The target was small ribosomal subunit protein bS20, from Pseudomonadota.

Target sequence: MGCKEIDNVANHVSALKRARQDQKKRIQNRAQKSAMRTAVKQVLVAVEAGDKQAASDALKQATSLLDRAGRKNQMHPRQASRRVSRLNAHVKAIG

Starting minibinder: SQAARMHRALFGLPPEDVIEVAEEIRAVVERSERLIPEGKEILRMMLQAFLGYGQEKVAEEDTPAARRVVAMSREIMAMVDAIQ

Every structure and outcome here was predicted by a computer model, and none was measured at the bench.

## Mutant 1: L35W and M45Y

The first mutant put two aromatic residues into the binder. L35, in a loop, had grazed the target's V47, while M45, on helix 3, had rested against its L59.

The modelled interaction got weaker, so the starting design remained the current lead. The mutant could not be placed reliably on the target. Crowding by either ring is a plausible cause.

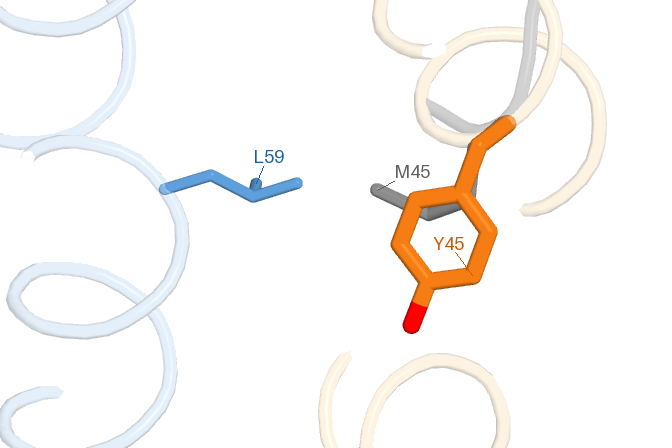
M45Y laid onto the earlier pose near target L59, with the old side chain gray, the new one orange and the target blue. Throughout, dashed lines are the polar contacts of just the one model drawn; some don't hold up in repeat predictions, and the text doesn't count them.

## Mutant 2: E24Q and L51V

E24, on binder helix 2, had formed a salt bridge with the target's R37. L51, on helix 3, had no regular partner.

Changing both left the modelled interaction about the same. Q24 only brushed target R37, K41 and L44, and V51 made no lasting contact, suggesting that the salt bridge was dispensable.

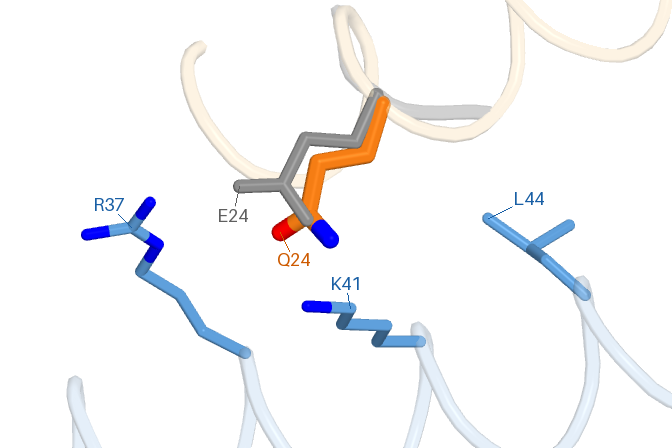
E24Q near target R37, K41 and L44, with the old binder laid onto the new pose.

## Mutant 3: L35H

This time the binder's L35, at the edge of target V47, was changed alone, to histidine.

The result was a weaker modelled interaction. H35 still skimmed V47, and binder I42 gained a contact with target S56, so the contacts do not explain the loss. A polar ring may suit this hydrophobic spot poorly.

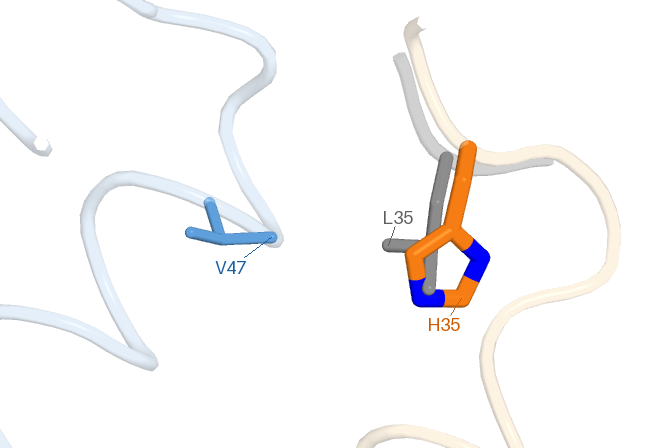
L35H beside target V47.

## Mutant 4: R31Y and I36Y

Tyrosines replaced the binder's R31, which had made a salt bridge from helix 2 to target E48, and its loop residue I36, which had lain against target G50 and K52.

The modelled interaction held level. Y31 had no stable partner, while Y36 kept both neighbors and added target V47. Binder L35 also settled against V47, and Q2 against target T63. The extra packing may have offset the lost bridge, or neither mattered much.

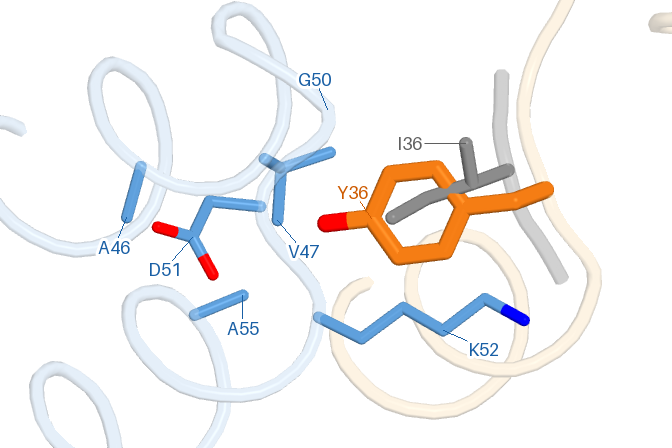
I36Y near target V47, G50 and K52, with the old binder laid onto the new pose.

## Mutant 5: I25W

I25, on binder helix 2, had nestled against the target's V40 and L44 before becoming tryptophan.

The modelled interaction became far weaker, and no dependable pose emerged. Isoleucine probably fitted this hydrophobic patch closely, leaving too little room for a double ring.

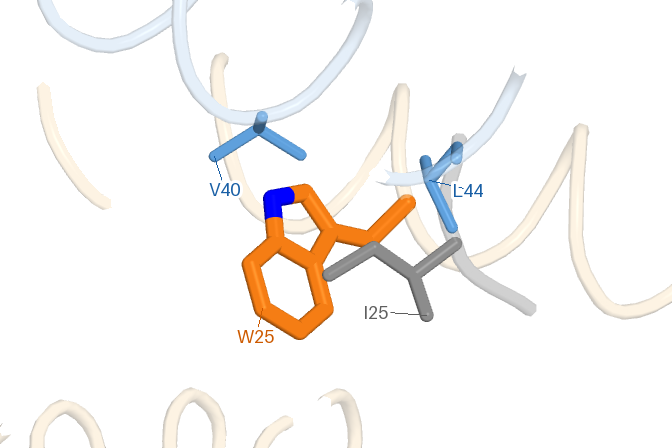
I25W with target V40 and L44.

## Mutant 6: I36T

Threonine, smaller and more polar, replaced the binder's I36 beside target G50 and K52.

This made little difference to the modelled interaction. T36 kept G50 but let go of K52, a contact that apparently contributed little.

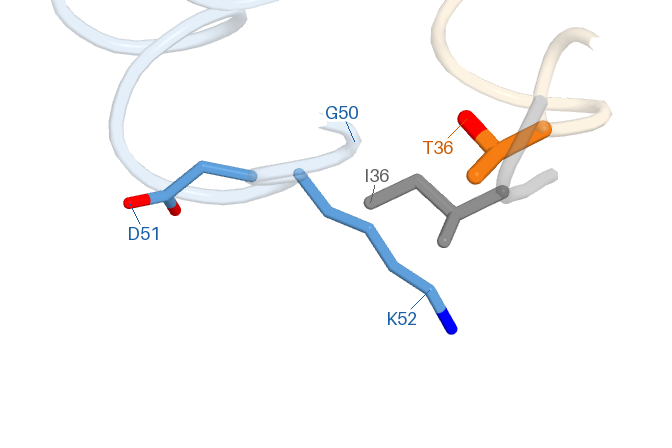
I36T alongside target G50, D51 and K52.

## Mutant 7: L51H

The binder's L51, which had no persistent contact with the target, became histidine.

The modelled interaction was essentially unchanged. H51 found no partner either, which likely explains the tolerance. Elsewhere, binder G12 gained a backbone hydrogen bond to target N29, and binder L13 traded target M36 for N29. The starting design was still the current lead.

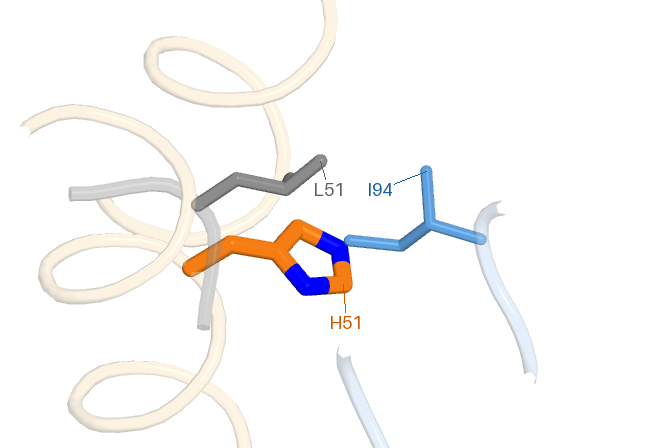
L51H shown with target I94.

## Mutant 8: A9G and F11R

Both changes fell on binder helix 1. A9 had leaned on target L66 and made a backbone hydrogen bond to Q32, while F11 had only just reached target R83.

The modelled interaction got stronger, and this mutant became the current lead. G9 kept the hydrogen bond but lost the packing, and R11 had no consistent contact, so no new contact accounts for the gain. Glycine might have let the helix sit closer, but either change could be responsible.

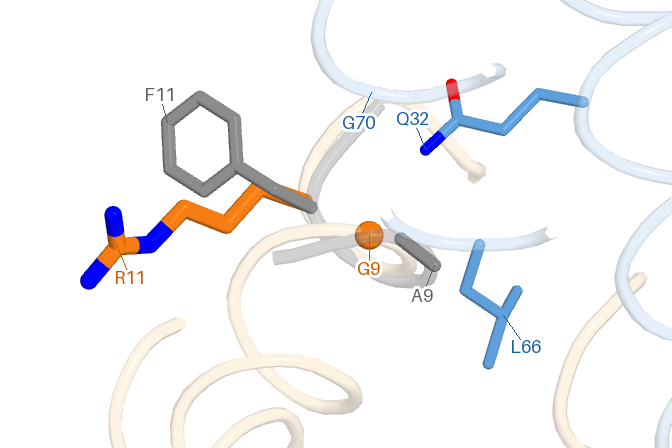
A9G and F11R with target Q32, L66 and G70, the old binder laid onto the new pose.

## Mutant 9: I36Q

With A9G and F11R in place, glutamine replaced the binder's I36, still next to target G50 and K52.

The modelled interaction stayed about where it was. Q36 preserved both contacts, suggesting that this loop position did not need a hydrophobic side chain.

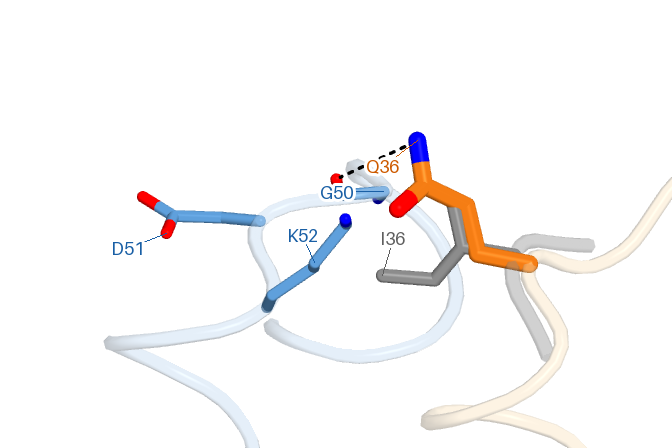
I36Q next to target G50, D51 and K52.

## Mutant 10: S1M and L43I

S1, at the binder's N-terminus, had no fixed partner. L43, on helix 3, had pressed against target V47.

Together, these changes weakened the modelled interaction. M1 remained unengaged, I43 lay against target L44 instead of V47, and binder M46 picked up target V40. Isoleucine branches closer to the backbone than leucine and may have fitted less well, though S1M cannot be ruled out.

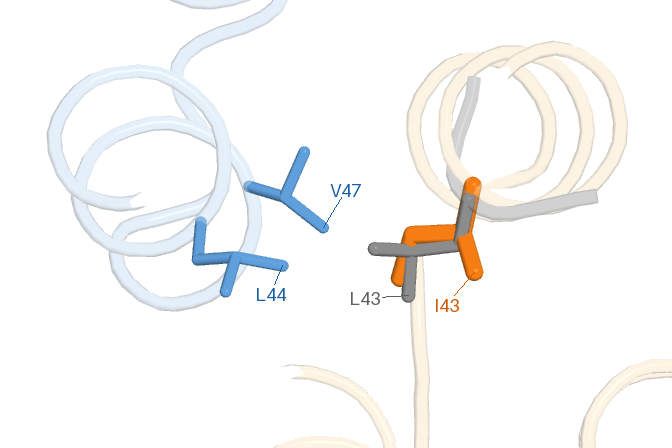
L43I with target L44 and V47.

## Mutant 11: L13P and L43R

Proline replaced the binder's L13, a loop residue that had touched target Q32, K33 and M36. Arginine replaced L43, opposite target V47.

A far weaker modelled interaction followed, with no trustworthy pose. Proline could have distorted the loop, and arginine could have forced a charge into a hydrophobic patch. Either might have been enough.

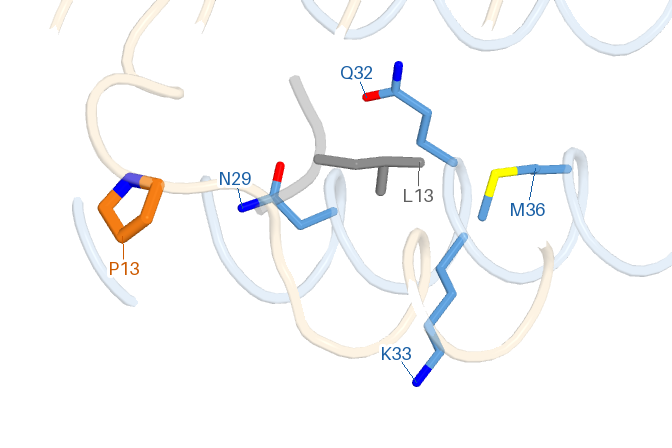
L13P laid onto the earlier pose, among target N29, Q32, K33 and M36.

## Mutant 12: S1W and R5Y

The binder's unengaged S1 became tryptophan, and R5 became tyrosine. From helix 1, R5 had lain along target T63 and D67, forming a salt bridge with the latter.

The modelled interaction weakened. W1 found no lasting partner, and Y5 retained only T63. Losing the charge pair with D67 is the likeliest reason, although R5Y was never tried alone.

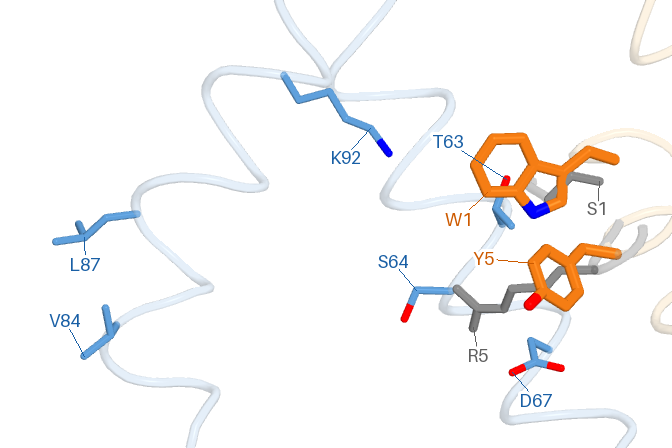
R5Y and S1W, with target residues including T63, S64 and D67.

## Mutant 13: M6I and L35M

Two hydrophobic binder residues changed shape. M6, on helix 1, had sat against target L66, and L35 had made only glancing contact with target V47.

The pair strengthened the modelled interaction, and both joined the current lead. I6 kept L66, M35 rested more fully on V47, and binder M46 gained target V40. Flexible, nonpolar methionine may have reached V47 more comfortably than leucine or the rings tried earlier, but its effect cannot be separated from that of M6I.

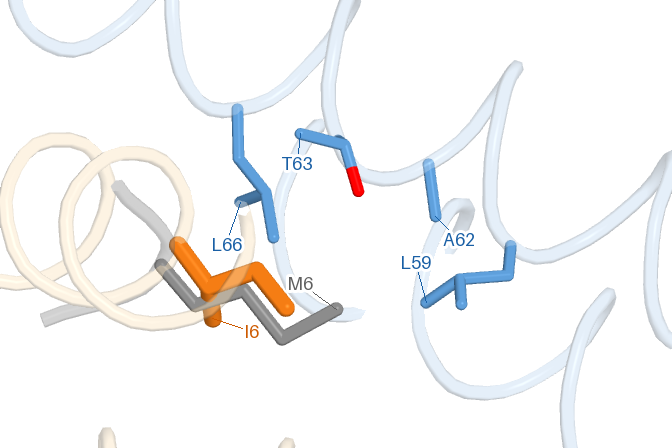
M6I among target L59, A62, T63 and L66.

## Mutant 14: I42A

I42, on binder helix 3, had contacted the target's A55 and L59. It was trimmed to alanine.

The modelled interaction grew stronger, making this the current lead. A42 touched only L59, but binder Q2 gained a hydrogen bond to target T63, G9 made a backbone-to-backbone hydrogen bond with target L66, and I36 reached target D51. Removing bulk probably let the binder settle more snugly.

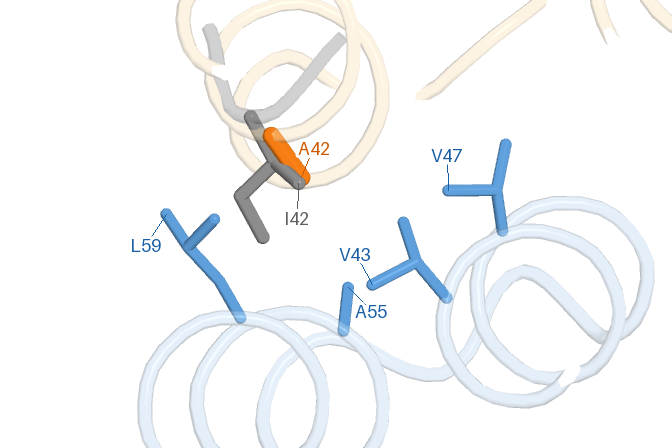
I42A near target V43, V47, A55 and L59, with the old binder laid onto the new pose.

## Mutant 15: I6T and E24V

In the current lead, I6 was tucked against target T63 and L66, while E24 only skirted target R37 and L44.

With both changed, the modelled interaction was much weaker, and the binder's placement became uncertain. Since E24Q had been tolerated, suspicion falls on polar threonine beside L66. However, valine is a poorer helix former than glutamate and may have contributed.

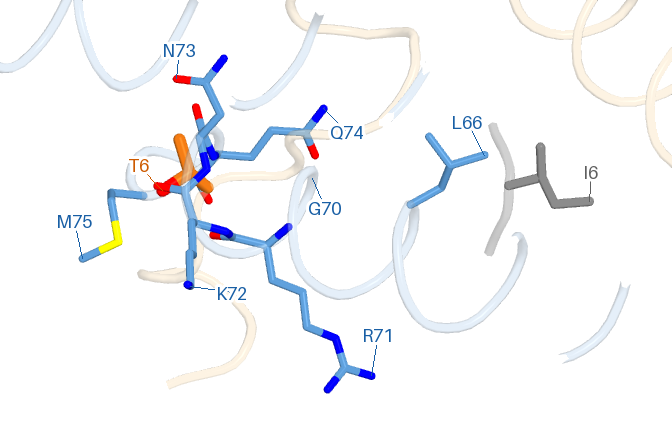
I6T laid onto the earlier pose, with target residues including L66, G70 and M75.

## Mutant 16: M45T

Threonine took the place of the binder's M45, which had rested on target L59.

The modelled interaction was neither clearly stronger nor weaker, and the change was not kept. T45 still reached L59, so a long side chain seemed unnecessary.

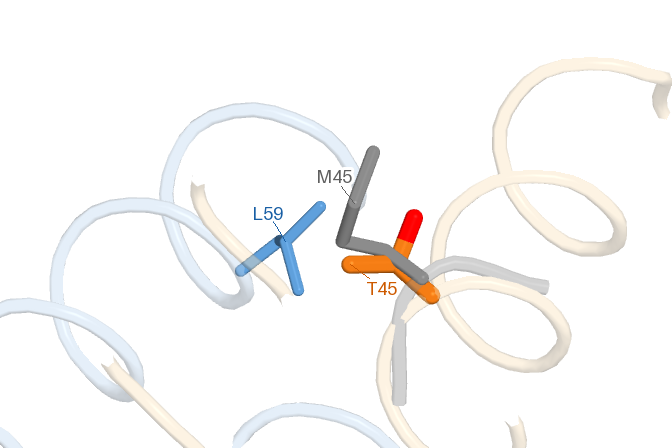
M45T beside target L59.

## What this target wants from a binder

The best design was mutant 14, carrying M6I, A9G, F11R, L35M and I42A. Its modelled interaction was far stronger than the starting design's, and its interface was predicted with confidence.

Final sequence: SQAARIHRGLRGLPPEDVIEVAEEIRAVVERSERMIPEGKEALRMMLQAFLGYGQEKVAEEDTPAARRVVAMSREIMAMVDAIQ

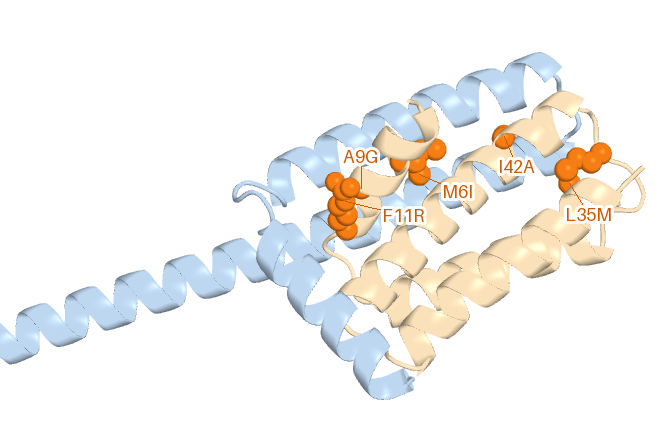
The final complex, with the target pale blue, the binder pale orange and side chains that differ from the start as orange spheres.

The predictions favor nonpolar, non-aromatic side chains against the target's hydrophobic helical faces. Binder I6 met target L66, L10 and L13 met M36, V21 and M46 met V40, I25 spanned V40 and L44, and M35 and L43 shared V47. They also favor a small residue at binder position 42, and possibly at 9.

Around that core, they appear to favor a positive charge at binder position 5, facing target D67. Salt bridges from binder positions 24 and 31 seemed optional, and positions 36, 45 and 51 accepted polar residues.

The clearest things to avoid in the binder, by these predictions, are a bulky ring at 25 and histidine at 35. Paired changes cast less certain doubt on large aromatics at 35 or 45, threonine at 6, proline at 13, and isoleucine or arginine at 43.